Designing a minibinder against KDO2-lipid IV(A) lauroyltransferase

The target is KDO2-lipid IV(A) lauroyltransferase from Actinomycetes.

Target sequence: MSRRDALVTAAFRLGWRLTRAVPEPVAVAATERIADRVAARGGPRVDQLRRNLSLARPGAGEAELEVLVRAGLRSYARYWLDVFRLPSWPRARLVGTVHLDDGEDLRAALASGRGAIAFLGHLGNWDHAGAWSSLALTPIVTVAERLRPETVYEEFLAFRRSLGMEVLPLGDPATFPTLLRRLRGGAFVPLLADRDLSATGVEVDFLGERVRMAAGPAALAIATGAPLFPIGLHHEVRDGTRVLVLTVRPQVPVPARREGESAREHRRRATAELTQACADGLAAAVRAHPEEWHVLQPLSTADLPLRARG

Starting binder sequence: FDYDSFDYDSDDAEDIVYQMIQELLNDDDSDDSFEEKLKKLRVIYKFFEKLFEDDDDYGQYWFFFTIIFAL

Folding the sequences together gives this model.
């Protein structure tokens, strides 16, 4: 472990301890004040969030957009606070503060042993959703990018595994074959897929822009026949309690192979069509609750530096 | 310790910041006043603010560290 990695690890551990040192209402209030200060100060990351959120509200005036940016930063700050406190939450809270809306077809797919794939965006709190699923719906099989430093990655991984999640490393050649086997065995595979700038990303229309999303969910659906569901995440108050709501959107069907189409041509077209349909479902979720869309990075290929476009 | 004159660019800045973090983590063994703890947190924040400008590999933690250390 490098000196820099040891330093960042120590800072992470300090932050973890500090977020746990205060009662939650105090931590939330402080987090909101800090998020408001970040919004007021501005900077390149806030400007990028403003641009991304303007895509979700294309008719918003400047004042309306600034209200949305503040709400977005508050939501993103709350996401981090909750992620760091999540291992401290009682299991009853993890389970009792999540609602699955429109989940009948998802539940039927899992109960029948067909498996299911969830196409997720960076919306709401996907870590809480994963914990809930493993405790109250079904254990999940998912993919995580290795984080630096590795000790931070291992701490997040240990918590997820303690809940019965199977977490496969992004970029490992065994990951995709393992996902195929798990899906054929009836597993639930949720994947964060709303941004993939790698060479294997699929170009789609999203919120009026050309963006690249992950091909993995579509590829799995084509190879296994498992149903593919876009799922939106947001928070709301139900009966006086702040809850995470998972809204299951209709299954996206795998397009049939056309007359004269090779298997390779079909797979390419079906991947593009499935990914576009999932993008449309996520766009609806983002438009409904844009403040909960936590993407502070460039989204559109047009937002890249000129040299990177080349 | 003169927190206001800390040299963030010195060769030993990382080691000094690491030690400040360890001192805050081991608070039960420290006689530091609340004010001294806040000064340490400010130095830590400024150091990581500079680090995140120079190293995109750790930039995903930018907002987390801002929330924690901008108090």
């Amino acid at each position: 472990m490098s000196r820099r990695d040891a330093l960042v690890t120590a800072a992470f551990r300090l932050g973890w301890r500090l977020t746990r040192a205060v009662p939650e209402p105090v931590a939330v209030a402080a987090t909101e004040r800090i998020a408001d200060r970040v919004a007021a100060r501005g900077g390149p990351r806030v400007d990028q969030l403003r641009r991304n959120l303007s895509l979700a509200r294309p008719g918003a005036g400047e004042a309306e957009l600034e209200v949305l940016v503040r709400a977005g930063l508050r939501s993103y700050a709350r996401y981090w606070l909750d992620v760091f406190r999540l291992p401290s939450w009682p299991r009853a809270r993890l389970v009792g503060t999540v609602h699955l809306d429109d989940g009948e077809d998802l539940r039927a797919a899992l109960a029948s042993g067909r498996g299911a794939i969830a196409f997720l965006g960076h919306l709401g709190n996907w870590d809480h959703a994963g914990a809930w699923s493993s405790l109250a719906l079904t254990p999940i099989v998912t993919v995580a990018e290795r984080l630096r430093p590795e000790t931070v990655y291992e701490e997040f991984l240990a918590f997820r595994r303690s809940l019965g999640m199977e977490v496969l490393p992004l970029g490992d050649p065994a990951t995709f074959p393992t996902l195929l086997r798990r899906l054929r065995g009836g597993a639930f595979v949720p994947l964060l897929a709303d941004r993939d700038l790698s060479a294997t990303g699929v170009e789609v229309d999203f919120l009026g822009e050309r963006v690249r999303m992950a091909a993995g969910p579509a590829a799995l659906a084509i190879a296994t026949g498992a149903p593919l569901f876009p799922i939106g995440l947001h928070h709301e108050v139900r009966d006086g309690t702040r809850v995470l709501v998972l809204t299951v959107r209709p299954q996206v069907p795998v397009p049939a192979r056309r007359e004269g189409e090779s298997a390779r041509e079909h797979r390419r077209r079906a991947t593009a069509e499935l990914t576009q349909a999932c993008a449309d479902g996520l766009a609806a979720a983002v438009r409904a609750h844009p403040e909960e869309w936590h993407v502070l990075q460039p989204l559109s290929t047009a937002d890249l530096p000129l040299r990177a476009r080349g | 310790f003169d927190y206001d004159s800390f040299d963030y660019d010195s060769d030993d800045a990382e080691d000094i910041v690491y030690q400040m973090i360890q001192e805050l983590l081991n608070d039960d063994d420290s006689d530091d006043s609340f004010e001294e703890k806040l000064k340490k947190l400010r130095v830590i924040y400024k150091f990581f603010e500079k680090l995140f400008e120079d190293d995109d590999d750790y930039g995903q933690y930018w907002f987390f560290f801002t929330i924690i250390f901008a108090l």

All structures and binding outcomes here are computed predictions, with no laboratory measurement behind them.

1. The first candidate is E14F/Y45F/I68L. In the starting binder, our initial baseline, Glu14 on helix 1 lies against target Arg4 and Leu7 and forms a salt bridge with Arg4. Binder Tyr45 on helix 2 hydrogen-bonds to target Arg41, and Ile68 on helix 3 meets target Gly15, Leu18 and Thr19. Predicted binding is about the same, so the baseline stays. The new Phe14 keeps both neighbours without the charge pair, Phe45 only grazes Arg41, and Leu68 retains just Gly15. The lost interactions appear dispensable in this combination.

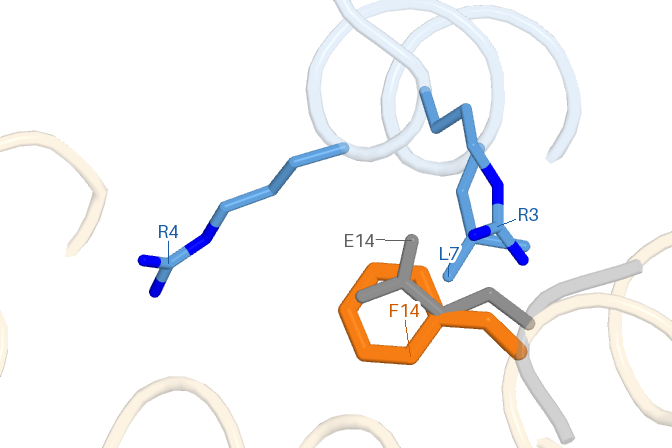
E14F beside target Arg3, Arg4 and Leu7, with the old side chain gray, the new one orange and target residues blue. Here and below, any dashes link polar atoms that lie close in one sampled model; some don't hold up in repeat predictions, and the text doesn't count them.

2. Next is Y18F/L25E/Y58D. On binder helix 1, Tyr18 rests on target Ala6, Leu7 and Ala10, while Leu25 touches target Leu14 and makes a backbone hydrogen bond to Arg17. Tyr58 on helix 3 contacts target Arg4, Val8, Arg148 and Pro149 and hydrogen-bonds to Asp5. The candidate is predicted to bind worse and is dropped. Phe18 keeps its contacts and Glu25 bonds to the Leu14 backbone, but Asp58 disengages, and binder Asp55 loses its salt bridge to target Arg4. Placing carboxylates beside partly nonpolar surface may be the cost, though no substitution is tested separately.

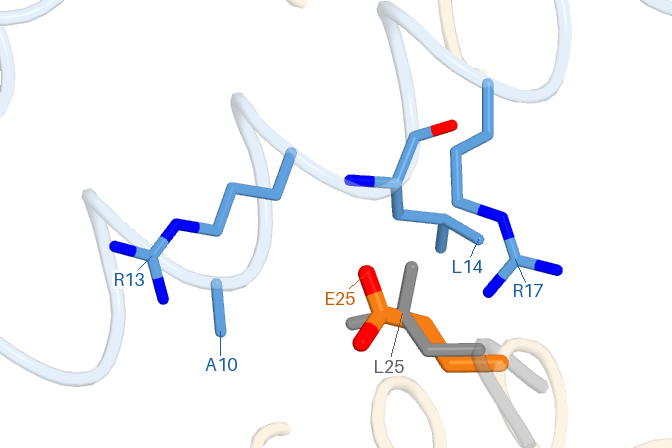
L25E with target Ala10, Arg13, Leu14 and Arg17.

3. D28K/L51M/Y58R replaces binder Tyr58 again, along with loop residue Asp28, which brushes target Arg17, and Leu51 on helix 2, which leans on target Arg4. The prediction hardly moves, and the baseline stands. Met51 still meets Arg4, Lys28 has no lasting partner, and Arg58 gives up the tyrosine's contacts while bringing a like charge near Arg4. Losing Tyr58 can evidently be tolerated, so that alone is an incomplete explanation for candidate 2.

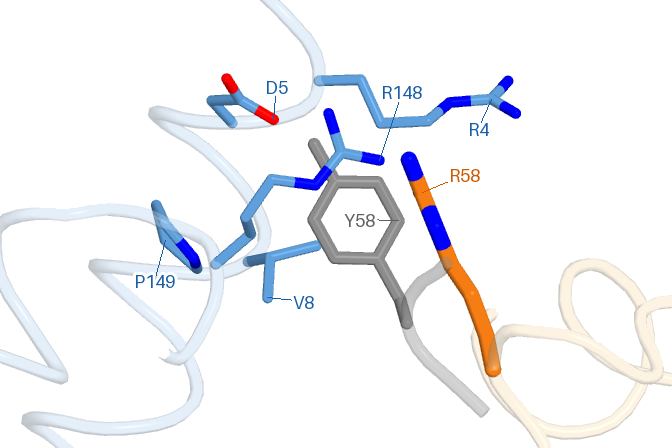
Y58R among target Arg4, Asp5, Val8, Arg148 and Pro149.

4. E14L/W62D/F63V changes binder Glu14, the partner of target Arg4, and two aromatics on helix 3. Trp62 sits against target Val38, Arg45 and Leu296, and Phe63 against target Val38, Leu73, Tyr76 and Ala77. There is no clear predicted gain or loss, and nothing is kept. Leu14 lies along target Arg3, Arg4 and Leu7, Asp62 forms a salt bridge with Arg45, and Val63 reaches only Tyr76. The new charge pair may offset the reduced packing.

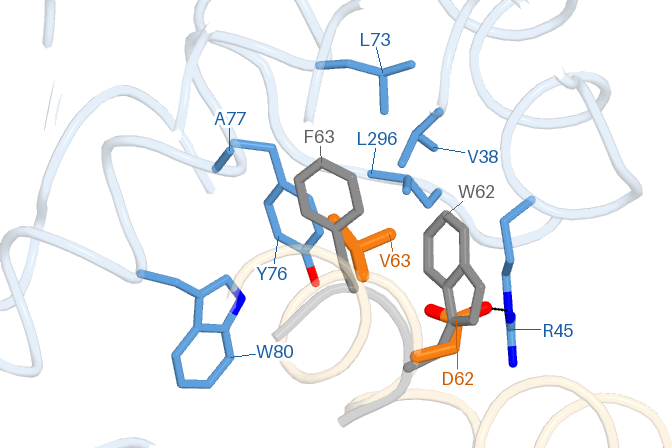
F63V and W62D with target residues including Val38, Arg45, Tyr76 and Leu296.

5. L25T alone replaces the binder leucine that touches target Leu14 and bonds through its backbone to Arg17. Predicted binding is essentially unchanged, so leucine stays. Threonine lets go of Leu14 but preserves the hydrogen bond, as is reasonable for an interaction made by the main chain.

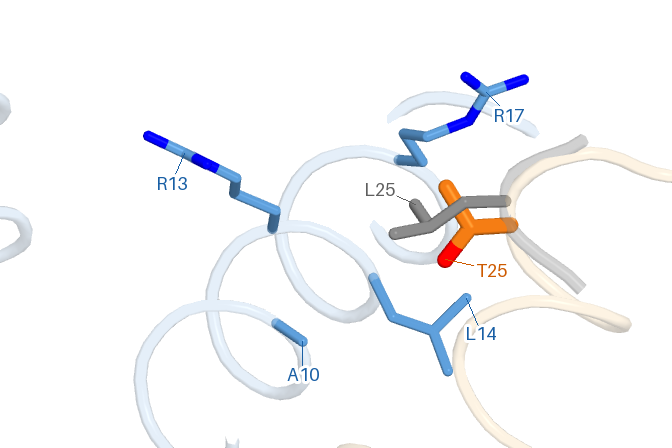
L25T near target Ala10, Arg13, Leu14 and Arg17.

6. F63I/I68M/A70G alters the binder's C-terminal region. Phe63 contacts target Val38, Leu73, Tyr76 and Ala77, Ile68 contacts target Gly15, Leu18 and Thr19, and loop residue Ala70 just reaches target Arg37. The result is a predicted gain, and all three enter the baseline. Ile63 now sits against target Tyr76 and Trp80, Met68 keeps Gly15 and Thr19, and Gly70 skims target Ile34 and Arg37. The reshaped hydrophobic side chains may fit this largely nonpolar surface better, but the credit belongs to the set.

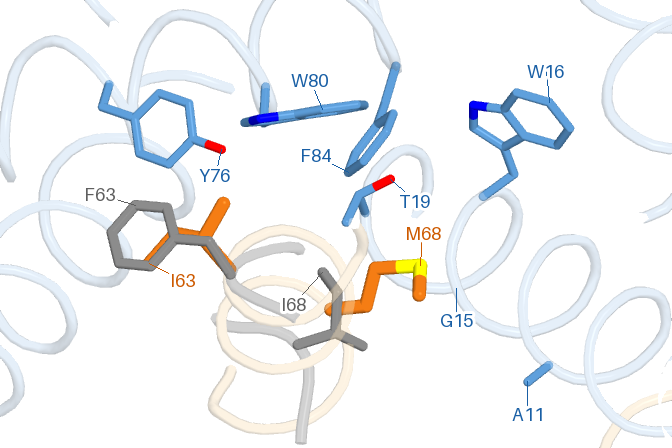
F63I and I68M with target residues including Gly15, Thr19, Tyr76 and Trp80.

7. Q60H exchanges a glutamine on binder helix 3 that has only a glancing contact with target Tyr76. The candidate is predicted to bind about as well as the baseline and is set aside. Histidine is similarly peripheral, brushing target Tyr76 and Trp80, which suggests that neither side chain contributes much.

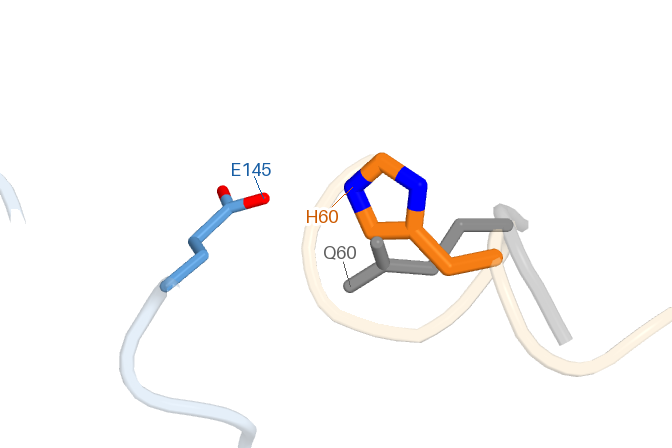
Q60H shown with target Glu145.

8. F48Y adds a hydroxyl to Phe48 on binder helix 2, whose ring nestles against target Leu7, Val8 and Ala11. This is predicted to impair binding, so phenylalanine remains. Tyrosine keeps those neighbours and even hydrogen-bonds to the Leu7 backbone, while binder Leu71 loses target Ile34. A plausible reading is that burying a hydroxyl in this nonpolar patch costs more, through lost hydration or shifted packing, than the new bond returns.

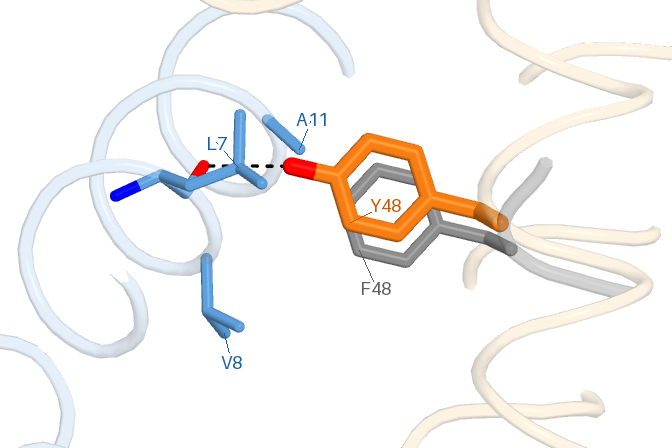
F48Y against target Leu7, Val8 and Ala11.

9. L25T returns on the current baseline, where binder Leu25 touches target Arg13 and Leu14 and has its backbone bond to Arg17. The substitution is again neutral in the prediction and is not adopted. Thr25 holds only the backbone bond, supporting the idea that leucine's packing here adds little.

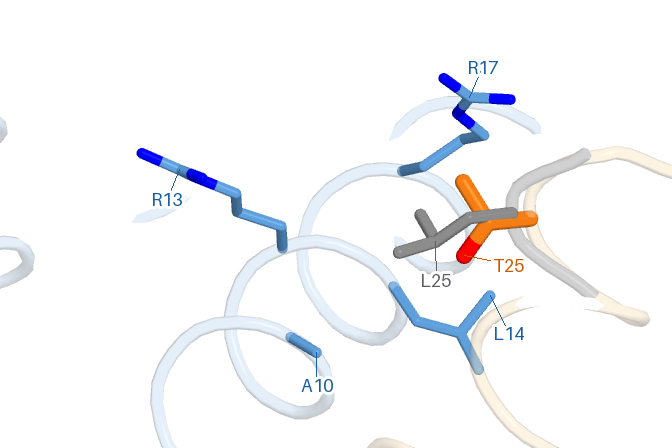
L25T alongside target Ala10, Arg13, Leu14 and Arg17.

10. E14L by itself removes the binder glutamate that lies on target Arg4 and Leu7 and pairs with the Arg4 charge. Predicted binding stays level, and the baseline keeps Glu14. Leucine spreads across target Arg3, Arg4 and Leu7, while binder Tyr61 and Met68 pick up target Trp80 and Leu18, respectively. Arginine has a sizeable aliphatic stem, so nonpolar contact may compensate for the salt bridge.

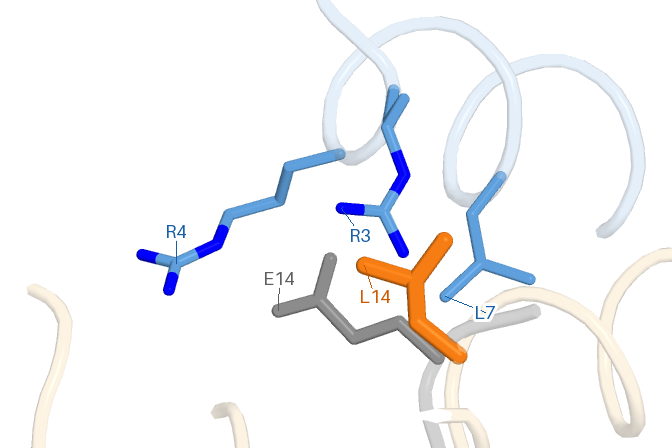
E14L next to target Arg3, Arg4 and Leu7.

11. F52A trims Phe52 on binder helix 2, whose only interface contact is a backbone hydrogen bond to target Arg45. It is predicted to improve binding and joins the baseline. Alanine keeps that bond. Elsewhere, binder Tyr61 gains target Trp80, binder Phe65 loses target Ala11 and Phe12, and binder Glu14 stops packing against target Arg4. Removing the ring might let the helices settle differently, but the contacts do not really explain the gain.

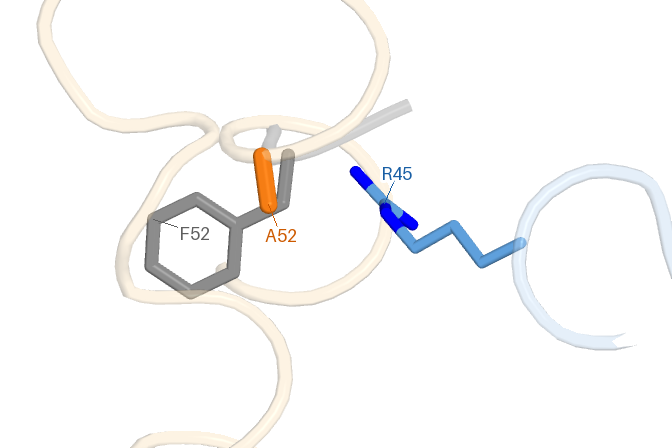
F52A with target Arg45.

12. In M20L/L25T/I44T, Met20 on binder helix 1 has no stable target contact, and Ile44 on helix 2 scarcely reaches target Leu14. Binder Leu25 lies against target Arg13, Leu14 and Arg17. The combination is predicted to bind better and becomes the baseline. Leu20 and Thr44 make no lasting target contact, and Thr25 keeps just the backbone bond to Arg17. However, binder Asp9 gains a salt bridge and a backbone hydrogen bond to target Arg4, while binder Tyr18 and Ile21 shed some packing, so helix 1 may have shifted. Since L25T alone was neutral, the other substitutions or the combination probably matter.

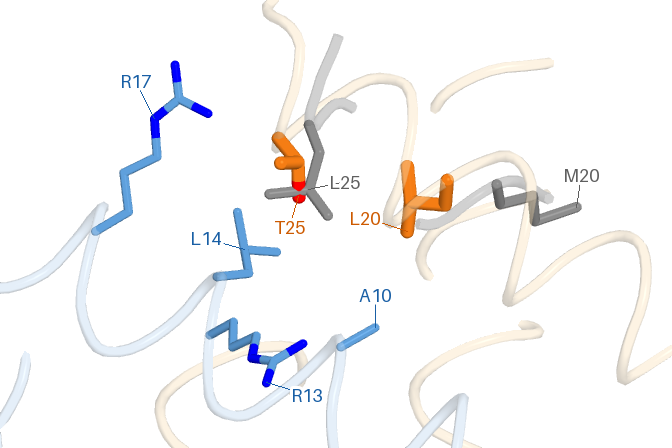
L25T and M20L with target Ala10, Arg13, Leu14 and Arg17.

13. T25Q lengthens binder Thr25, which engages target Arg17 only through the backbone. No appreciable change in binding is predicted, and threonine is retained. Glutamine makes the same bond and adds nothing, while binder Leu71 loses a backbone bond to target Arg37. Position 25 seems to accept quite different uncharged side chains.

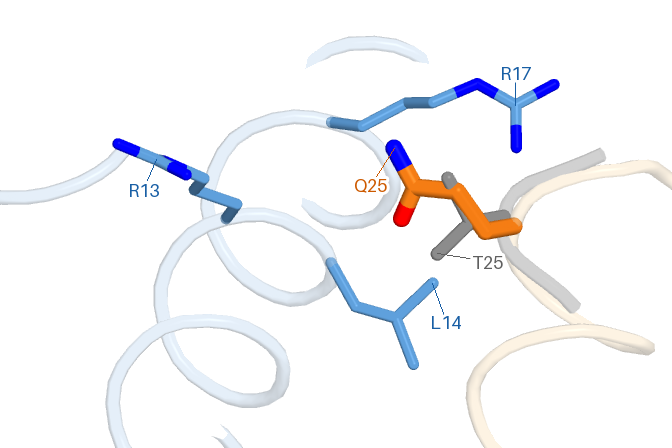
T25Q beside target Arg13, Leu14 and Arg17.

14. E14L/Y61W/M68S starts from a baseline in which binder Glu14 forms salt bridges with target Arg3 and Arg4. On helix 3, Tyr61 contacts target Val8, Phe12, Trp80 and Arg148 and bonds to the Arg148 backbone, while Met68 covers target Leu14, Gly15 and Leu18. The predicted loss is large, and the candidate is discarded. Binder Leu14 packs without charge pairing, Trp61 keeps the backbone bond but moves toward target Leu147, Val152 and Phe156, and Ser68 hardly reaches the target. Binder Asp9 also loses its backbone bond to Arg4. Because leucine and methionine were tolerated at 68, the small polar serine is a reasonable suspect, though the other substitutions may share the blame.

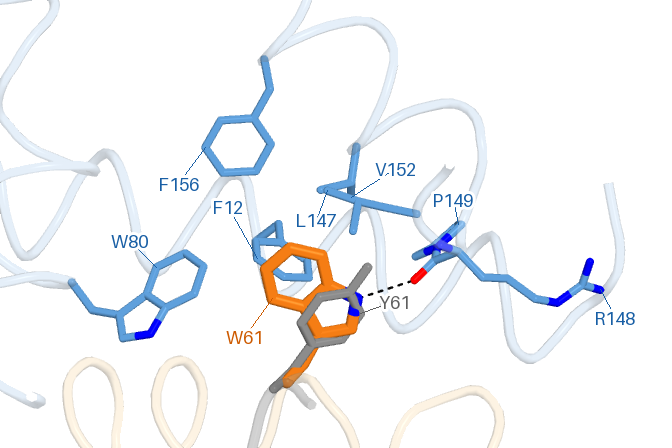
Y61W among target residues including Phe12, Trp80, Leu147, Arg148 and Phe156.

15. T25L/Y58L/L71I acts on three separate sites. Binder Thr25 has its backbone bond to target Arg17, and Tyr58 hydrogen-bonds to target Asp5 and Arg148 while resting on Val8 and Arg148. Loop residue Leu71 touches target Ile34 and bonds through its backbone to Arg37. This candidate is predicted to bind far worse, leaving the baseline in place. Leu25 regains target Arg13 and Leu14, but Leu58 keeps only Val8, Ile71 nearly detaches, and binder Asp9 releases target Arg4. As Tyr58 was replaceable in candidate 3, the damage may come from weakening several attachment points together.

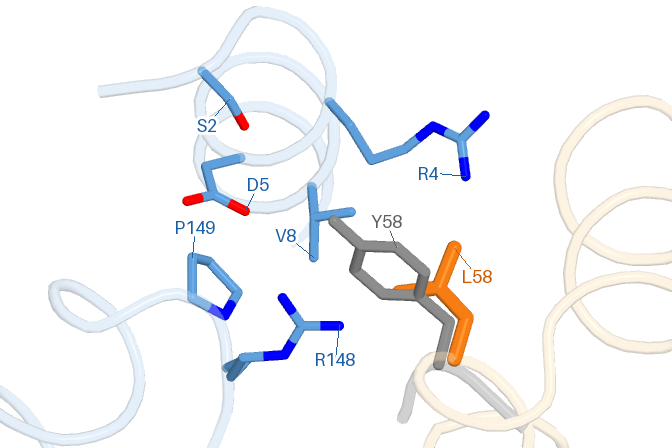
Y58L with target residues including Asp5, Val8, Arg148 and Pro149.

16. E14Y/L24W/D55W introduces three aromatics. Binder Glu14 pairs with target Arg3 and Arg4, Leu24 on helix 1 touches target Leu14, and loop residue Asp55 forms a salt bridge with target Arg148. The set is predicted to impair binding severely and is rejected. Tyr14 packs locally and hydrogen-bonds to Arg4, Trp24 still meets Leu14, and Trp55 lies on Arg4. The salt bridges of both replaced acids disappear, as does that of binder Asp9. Glu14 alone was replaceable earlier, so the combined loss of charge pairs is a likelier cause, perhaps with the added bulk.

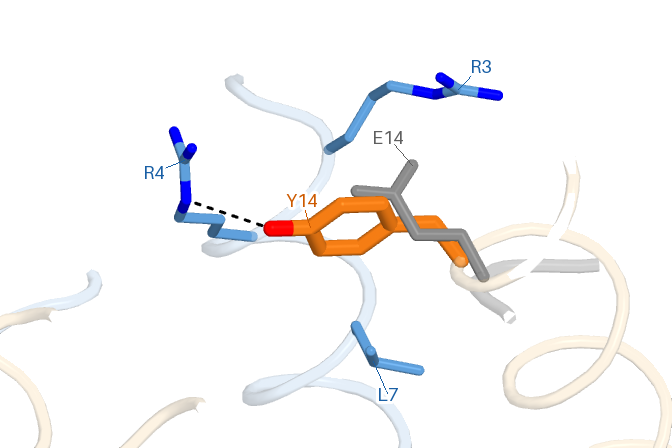
E14Y near target Arg3, Arg4 and Leu7.

The best design overall is candidate 12, which carries M20L/L25T/I44T/F52A/F63I/I68M/A70G. It is predicted to bind far better than the start, and its interface is modelled with confidence.

Final binder sequence: FDYDSFDYDSDDAEDIVYQLIQELTNDDDSDDSFEEKLKKLRVTYKFFEKLAEDDDDYGQYWIFFTIMFGL

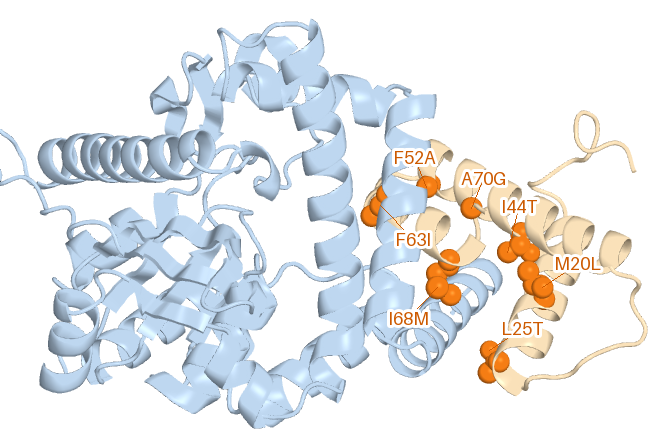
The whole final complex, with the target pale blue, the binder pale orange and side chains that differ from the start as orange spheres.

For this target, the predictions favor a hydrophobic binding face edged with acidic residues. Binder Val17, Tyr18, Ile21, Leu24, Phe47 and Phe48 cover the target helix from Leu7 to Leu14, and position 48 does better with a plain phenyl ring than with tyrosine. On binder helix 3, aromatic Tyr61, Trp62 and Phe64 and aliphatic Ile63 cover the surface around target Phe12, Tyr76 and Trp80, while Met68 supplies a long nonpolar side chain over target Gly15. At the edges, binder Asp9, Glu14 and Asp15 pair with target Arg3 and Arg4, and binder Asp55 and Asp57 with target Arg148, where binder Tyr58 adds hydrogen bonding.

The predictions also favor a small residue at binder position 52 and tolerate leucine, threonine or glutamine at 25. They argue against a hydroxyl on the ring at 48 and, less certainly because these substitutions came in groups, against a small polar residue at 68, giving up the contacts of 58 and 71 together, or stripping several acids from the target's arginines at once.